Reading mutations in a minibinder against an Emticicia adhesin domain protein

The target is an adhesin domain-containing protein from Emticicia, possibly a single domain of it: MKKLLTLLLLCVGWQITFSQNQMRFATPLKSTSRQAIVLIERNNINIQGYEGNEIRIEINEPIKPPKQADGLTRVTIKGFEDNTQLGINISQEDTTLLIRDICNCYNGTYTIYLPNKLNLTLYENYPQHGQRWAVKDMTGSFEASSEFGHIYLQNLTGNIKAYSRHGSVNAYLIQASSIYLSCLYGKVFLEVPATVKADLKIKVSEWNDVFTDFQLPVYENKQNILTAALNGGGMPIELKSEHGNIYLRKKK

The starting design is a minibinder of 63 residues: MEINENEKKASGVVYLFLFEGISVEEFKRLVAENGLTNEDVADYVYDYYGRSPYFRKVLEALK

Backbone model:
């Protein structure tokens, strides 16, 4: 009688514990992984690079299915299961870590901690809402492409390419290796050290204004491209928008 | 890193007006519903569209 009751209490305790841990997920990064691809179309995303070998994902509010789904399993026509319990599928095949959303039931922010040496790609072409993508402290190559996203980059040291069609690209960089920031209908903002050694190219259109506190050559209206060597030249910087303004600021 | 919440709200409402064809009346309603002033929208459109025909179209609609 005592032993049976003890077993039942342990089983109940385990069930309760499991139900309360649905806001975080962690898994080891495979040693063969070289790149991460993040395909999350409908959420704000914070990506934090760090020195480590684990992938961590956090949400800021619980995901609760409707009552009619009680006892049922979500089916997706994309063929990916929720293997994180956060509305996210993670797969690691060959050299690629792939992180993708699989549900429309979470409208909050995903925070993703990645080993900082991974090459990182963020992609979405979802046509409705501007998401915020905040990416910090990655040291690999970085690429981002968004239809409506507002991209915020801080302390990235690799080769950086970021595009937003209808949003903004905002970067605060100290020791990047190369910088290419572009929009079609959007604002481009770059802050770099006053001492940066760079080969600058800015595409000027008849619609946009360019603002900077660097001393640049007077631009004549013969080509829609401004070029300059900052502090004797070095790494490539290209800033481009077909319609939106371009801001280039010295970090003090 | 600074994140401008009005910029995010303005981008959605302005896209609907310029590219999805909502009426001026619906556009103004959505601007107000999102807590945006006309100045918030005008500043956004200047930053994102320069002094283009899109900028002028939005300014006219806000009158």
């Amino acid at each position: 009688m005592k032993k049976l009751l003890t077993l039942l209490l342990l089983c109940v305790g385990w069930q309760i514990t499991f139900s309360q841990n649905q806001m975080r997920f962690a898994t080891p990064l495979k040693s063969t992984s070289r790149q991460a691809i993040v395909l999350i179309e409908r959420n704000n995303i914070n990506i934090q690079g760090y020195e480590g070998n684990e992938i961590r994902i956090e949400i800021n509010e619980p995901i609760k299915p409707p009552k009619q789904a009680d006892g049922l399993t979500r089916v997706t026509i994309k063929g990916f299961e929720d293997n994180t319990q956060l509305g996210i599928n993670i797969s690691q095949e060959d050299t690629t870590l792939l992180i993708r959303d699989i549900c429309n039931c979470y409208n909050g922010t995903y925070t993703i901690y990645l080993p900082n040496k991974l090459n990182l790609t963020l992609y979405e072409n979802y046509p409705q809402h501007g998401q915020r993508w905040a990416v910090k402290d990655m040291t690999g190559s970085f690429e981002a492409s968004s239809e409506f996203g507002h991209i915020y980059l801080q302390n990235l040291t690799g080769n950086i390419k970021a595009y937003s069609r209808h949003g903004s690209v905002n970067a605060y960089l100290i020791q990047a290796s190369s910088i290419y920031l572009s929009c079609l209908y959007g604002k481009v903002f770059l802050e770099v050290p006053a001492t940066v050694k760079a080969d600058l190219k800015i595409k000027v259109s008849e619609w946009n204004d360019v603002f900077t506190d660097f001393q640049l050559p007077v631009y004549e209206n013969k080509q829609n491209i401004l070029t300059a060597a900052l502090n004797g030249g070095g790494m490539p910087i290209e800033l481009k928008s077909e319609h939106g303004n371009i801001y280039l600021r010295k970090k003090k | 890193m600074e994140i401008n919440e009005n910029e995010k709200k303005a981008s959605g409402v302005v896209y609907l007006f310029l590219f999805e064809g909502i009426s001026v009346e619906e556009f103004k309603r959505l601007v107000a519903e999102n807590g945006l002033t006309n100045e918030d929208v005008a500043d956004y459109v200047y930053d994102y569209y320069g002094r283009s025909p899109y900028f002028r179209k939005v300014l006219e609609a806000l009158k």

The site spans target strands, which carry Arg132, His150, Tyr152, Lys187, Asp209 and Tyr247, and loops, which carry Tyr185, Trp207 and His243 through Asn245. The binder meets it with its amino terminus, its first helix and the stretch from its third helix into its fourth. All structures here are modeled, and every verdict on binding is a prediction drawn from them, not a measurement.

The first mutant changes phenylalanine 17 to leucine and arginine 51 to lysine. Phe17 has no lasting contact with the target, while Arg51, in a loop, forms a salt bridge with target Asp209 and a backbone hydrogen bond with Trp207. What is this pair likely to do to binding? Likely nothing, and neither mutation is kept. Lysine preserves both interactions, suggesting that either positive side chain can serve here.

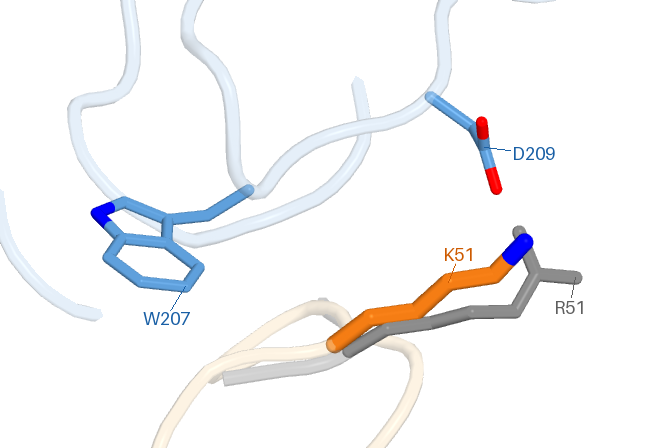
Arginine 51 to lysine, with the old side chain in gray, the new one in orange and target Trp207 and Asp209 in blue. Dashes in these pictures mark polar contacts in a single prediction; a bond that most other predictions lack is treated as absent in the text.

Pro53, in the fourth helix, rests against target Trp207. Is a mutant changing proline 53 to phenylalanine predicted to bind less or more avidly than the best design so far? Less avidly, so proline stays. The mutant cannot be placed reliably on the target, leaving no contacts to interpret. Proline's small, rigid ring may suit this spot better than a bulky aromatic one.

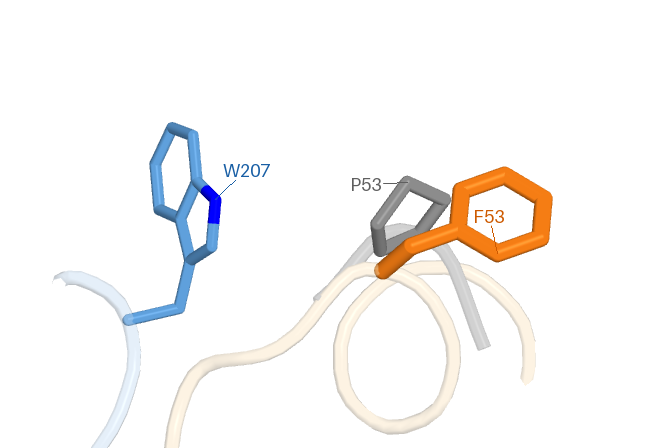
Proline 53 to phenylalanine, beside target Trp207.

Lys8, in the first helix, hydrogen-bonds to target Asn44. If we changed lysine 8 to glutamate, would binding suffer? No, predicted binding improves greatly, and this becomes the best design so far. Glu8 forms a salt bridge with target Arg132, lies against His150 and hydrogen-bonds to Tyr152. Elsewhere, new hydrogen bonds join the binder's Glu2 backbone to target Tyr172 and its Asp47 to target Asn245. The likely reason for the gain is that a negative charge complements Arg132, which lysine would tend to repel.

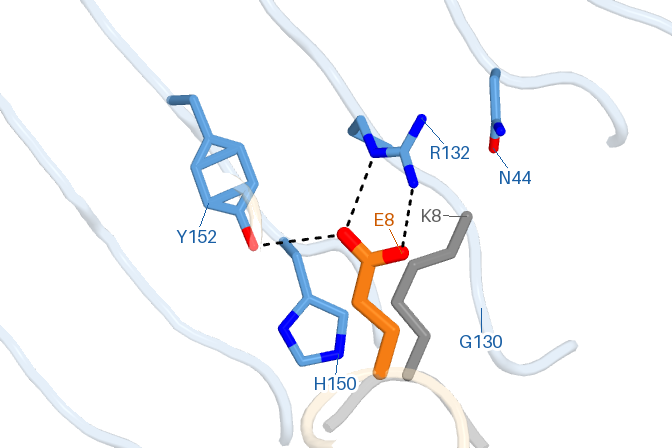
Lysine 8 to glutamate, among target Asn44, Arg132, His150 and Tyr152.

Asp43, in the third helix, makes no consistent contact with the target. Does changing aspartate 43 to asparagine leave affinity intact? Yes, computed affinity is about the same, and the mutation is set aside. Asparagine does not engage the target either, so this charge seems to matter little.

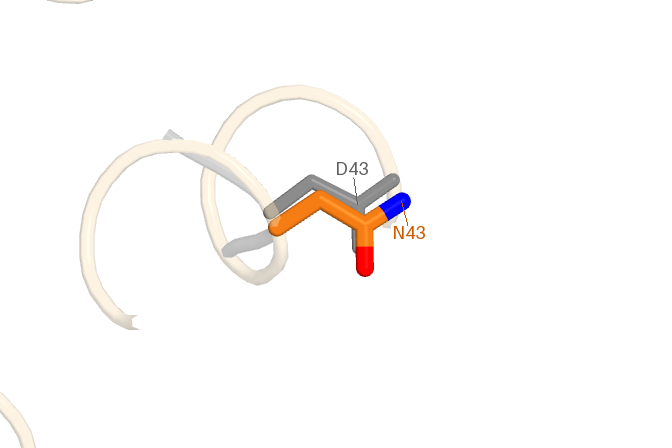
Aspartate 43 to asparagine, with no target residue near enough to draw.

In the best design so far, Glu5 of the first helix only grazes target Arg132. What is changing glutamate 5 to tryptophan likely to do to binding? Likely diminish it, and by a lot, so glutamate stays. Tryptophan does lie against Arg132, but it removes a negative charge that pairs with that arginine in the starting design. Added bulk probably cannot replace the attraction.

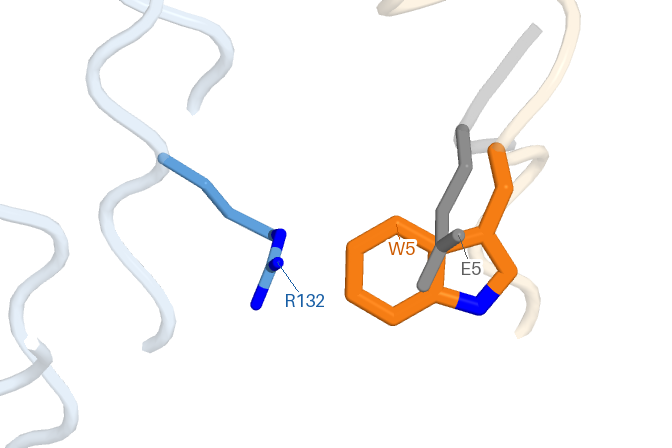
Glutamate 5 to tryptophan, beside target Arg132.

The next mutant changes glutamate 8 to asparagine and aspartate 47 to leucine. Glu8 engages target Arg132, His150 and Tyr152. Asp47, in the third helix, sits against target Lys187 and hydrogen-bonds to Asn245 and Tyr247. Would you expect it to bind less or more avidly? Far less avidly, by prediction, and both mutations are dropped. Modeling finds no dependable arrangement of the complex. Each mutation removes an acid beside a basic target residue, a plausible cost, but their effects cannot be separated.

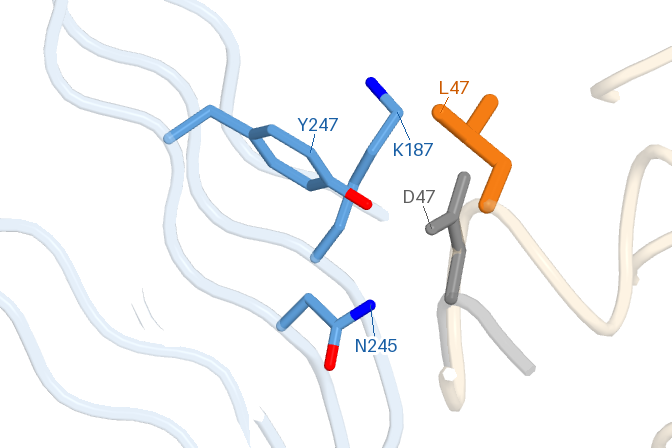
Aspartate 47 to leucine, with target Lys187, Asn245 and Tyr247.

Tyr48, in the third helix, hydrogen-bonds to target His150 and Ser168, nestles against Gly167 and Lys187, and bonds backbone to backbone with Gly186 and Gly244. If we changed tyrosine 48 to leucine, would binding suffer? No, it is predicted to hold steady, and tyrosine is retained. Leucine settles against target Tyr185, Gly186 and His243, while its backbone bonds to Asn208 and Gly244. The binder's Gly50 and Tyr54 lose contacts, but its Asn4, Glu7 and Tyr49 gain others, so the rearrangement may compensate.

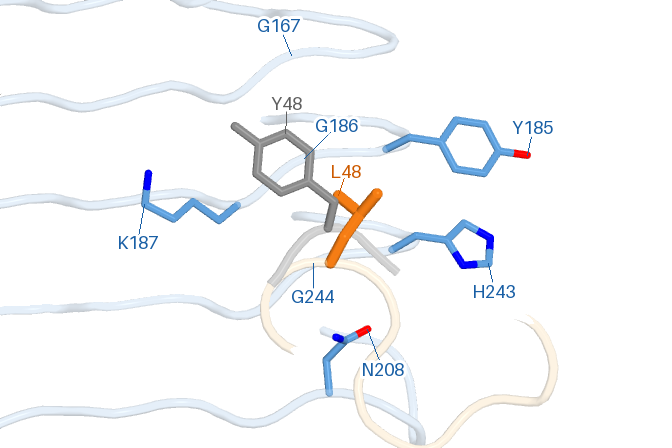
Tyrosine 48 to leucine, among target Tyr185, Gly186, Asn208, His243 and Gly244.

Now take glutamate 2 to serine together with glutamate 8 to methionine. Glu2, in the opening loop, bonds through its backbone to target Tyr172, and Glu8 pairs with target Arg132. Does this leave affinity intact? No, predicted affinity drops, and both glutamates stay. Ser2 merely brushes Tyr172, and the binder's Asp47 loses a hydrogen bond to target Asn245. Met8 touches target Arg132 and His150 without the salt bridge or the bond to Tyr152. That fits a preference for an acid at position 8, although serine may share the blame.

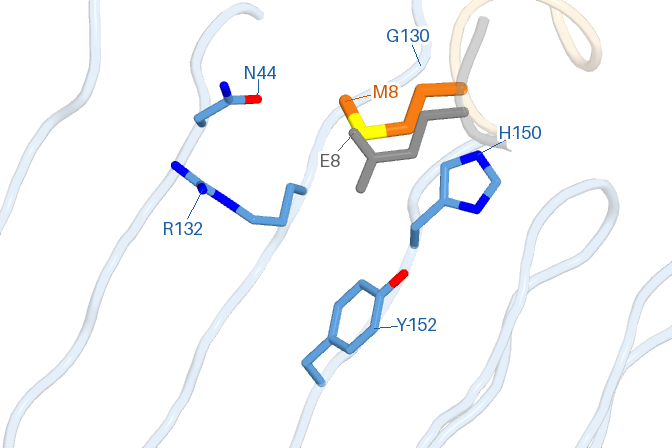
Glutamate 8 to methionine, among target Asn44, Arg132, His150 and Tyr152.

Tyr44, in the third helix, makes only glancing contact with target His166. What is changing tyrosine 44 to valine likely to do to binding? Likely enhance it greatly, and this mutant becomes the best design so far. Valine has no stable target contact, and the binder's Tyr48 loses its hold on target Ser168, so the contacts do not explain the gain. Perhaps a smaller side chain lets the helix settle more comfortably.

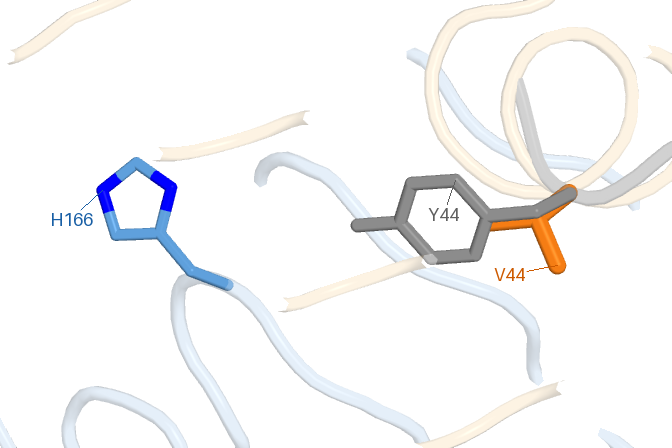
Tyrosine 44 to valine, near target His166.

Phe55, in the fourth helix, has no regular partner on the target. Should changing phenylalanine 55 to histidine make the design bind less or more avidly? About equally avidly, the prediction says, so phenylalanine remains. The binder's Tyr54 picks up contact with target His243, but His55 itself finds no partner, which may be why little changes.

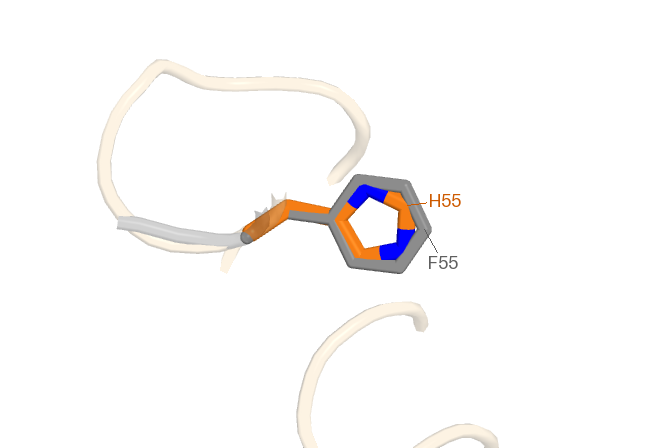
Phenylalanine 55 to histidine, with no target residue near enough to draw.

Another mutant combines glutamate 2 to aspartate with aspartate 47 to leucine. Glu2 has its backbone bond to target Tyr172, and Asp47 engages target Lys187, Asn245 and Tyr247. If both were made, would binding suffer? Yes, predicted binding suffers badly, and neither is kept. Asp2 only skims target Tyr152 and Tyr172. Leu47 still meets Lys187 and Tyr247 but no longer bonds to Asn245, and the binder's Tyr48 and Gly50 lose backbone bonds to target Gly244 and His243, respectively. Both mutants containing Leu47 fare very poorly, which suggests that this polar spot favors aspartate, though neither isolates the mutation.

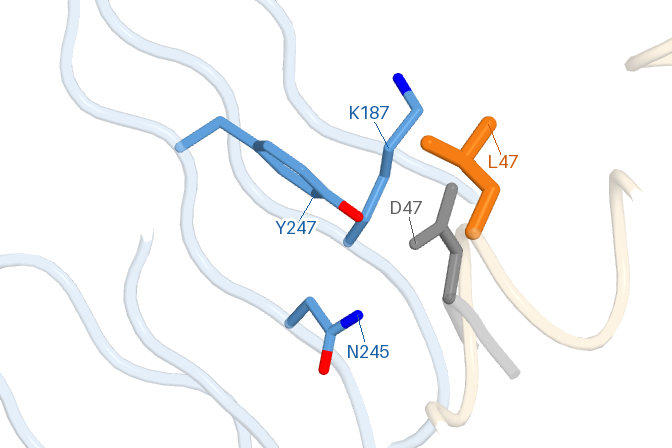
Aspartate 47 to leucine, beside target Lys187, Asn245 and Tyr247.

Tyr49, at the end of the third helix, leans on target Tyr185. Does changing tyrosine 49 to serine leave affinity intact? No, computed affinity falls steeply, so tyrosine stays. Serine makes only faint contact with target Trp207, Asn208, His243 and Gly244, and the binder's Asp47, Tyr48 and Gly50 all lose hydrogen bonding. The ring probably braces this whole segment against the target.

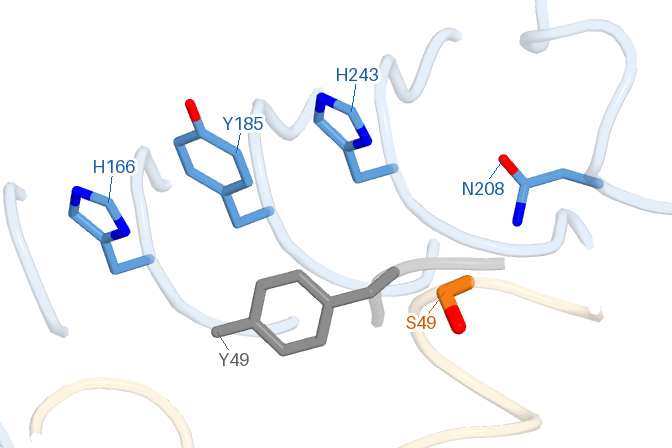
Tyrosine 49 to serine, among target His166, Tyr185, Asn208 and His243.

Consider valine 45 to alanine with tyrosine 54 to arginine. Val45, in the third helix, has no persistent target contact, while Tyr54, in the fourth, rests on target Tyr185. What is the pair likely to do to binding? Likely enhance it, and both mutations join the best design so far. Arg54 still rests on Tyr185, Ala45 gains no partner, and the binder's Tyr48 loses its backbone bond to target Gly244. These contacts offer no clear reason, and neither mutation can be credited alone.

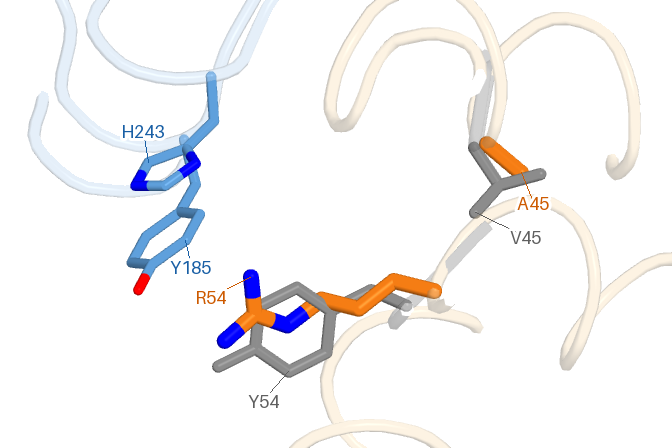
Tyrosine 54 to arginine and valine 45 to alanine, with target Tyr185 and His243.

Gly12, in the first helix, just reaches target His129. Would you expect changing glycine 12 to lysine to give less or more avid binding? Predicted binding is about equally avid, and glycine stays. Lysine makes fuller contact with His129, but that contact appears to be worth little.

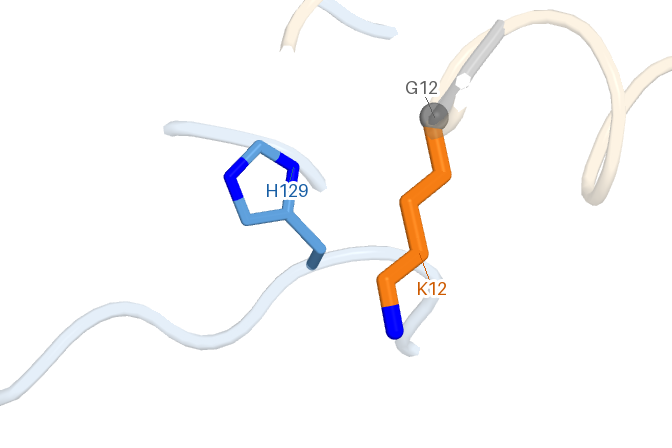
Glycine 12 to lysine, beside target His129.

If we instead changed glycine 12 to alanine, at the same light contact with target His129, would binding suffer? No, it is expected to hold steady, and glycine again stays. Alanine also lies against His129. With short and long side chains faring alike, the position seems permissive.

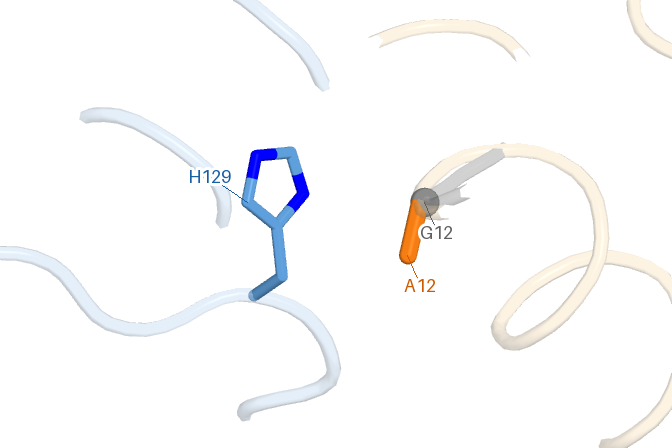
Glycine 12 to alanine, beside target His129.

The best design overall carries lysine 8 to glutamate, tyrosine 44 to valine, valine 45 to alanine and tyrosine 54 to arginine, and is predicted to bind far better than the start: MEINENEEKASGVVYLFLFEGISVEEFKRLVAENGLTNEDVADVAYDYYGRSPRFRKVLEALK

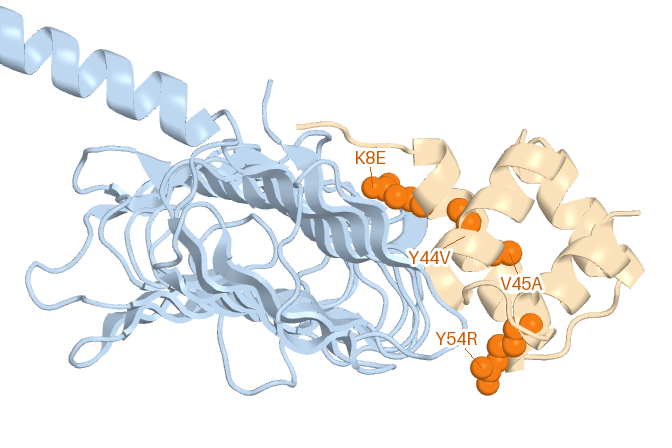
The final complex, with the target in pale blue, the binder in pale orange and side chains that differ from the start as orange spheres.

For this target, the predictions favor glutamates at binder positions 5 and 8, facing target Arg132, and probably aspartate at 47, among target Lys187, Asn245 and Tyr247. They favor tyrosine at 49 against target Tyr185 and proline at 53 against target Trp207. Valine is preferred to tyrosine at 44, and alanine at 45 with arginine at 54 helps as a pair. Position 48 accepts tyrosine or leucine, position 51 accepts arginine or lysine opposite target Asp209, and positions 12, 17, 43 and 55 tolerate the mutations tried. The predictions argue against replacing the acids at 5, 8 and 47 with uncharged residues, placing a positive charge at 8, trading the ring at 49 for a small polar group, or putting a bulky aromatic at 53.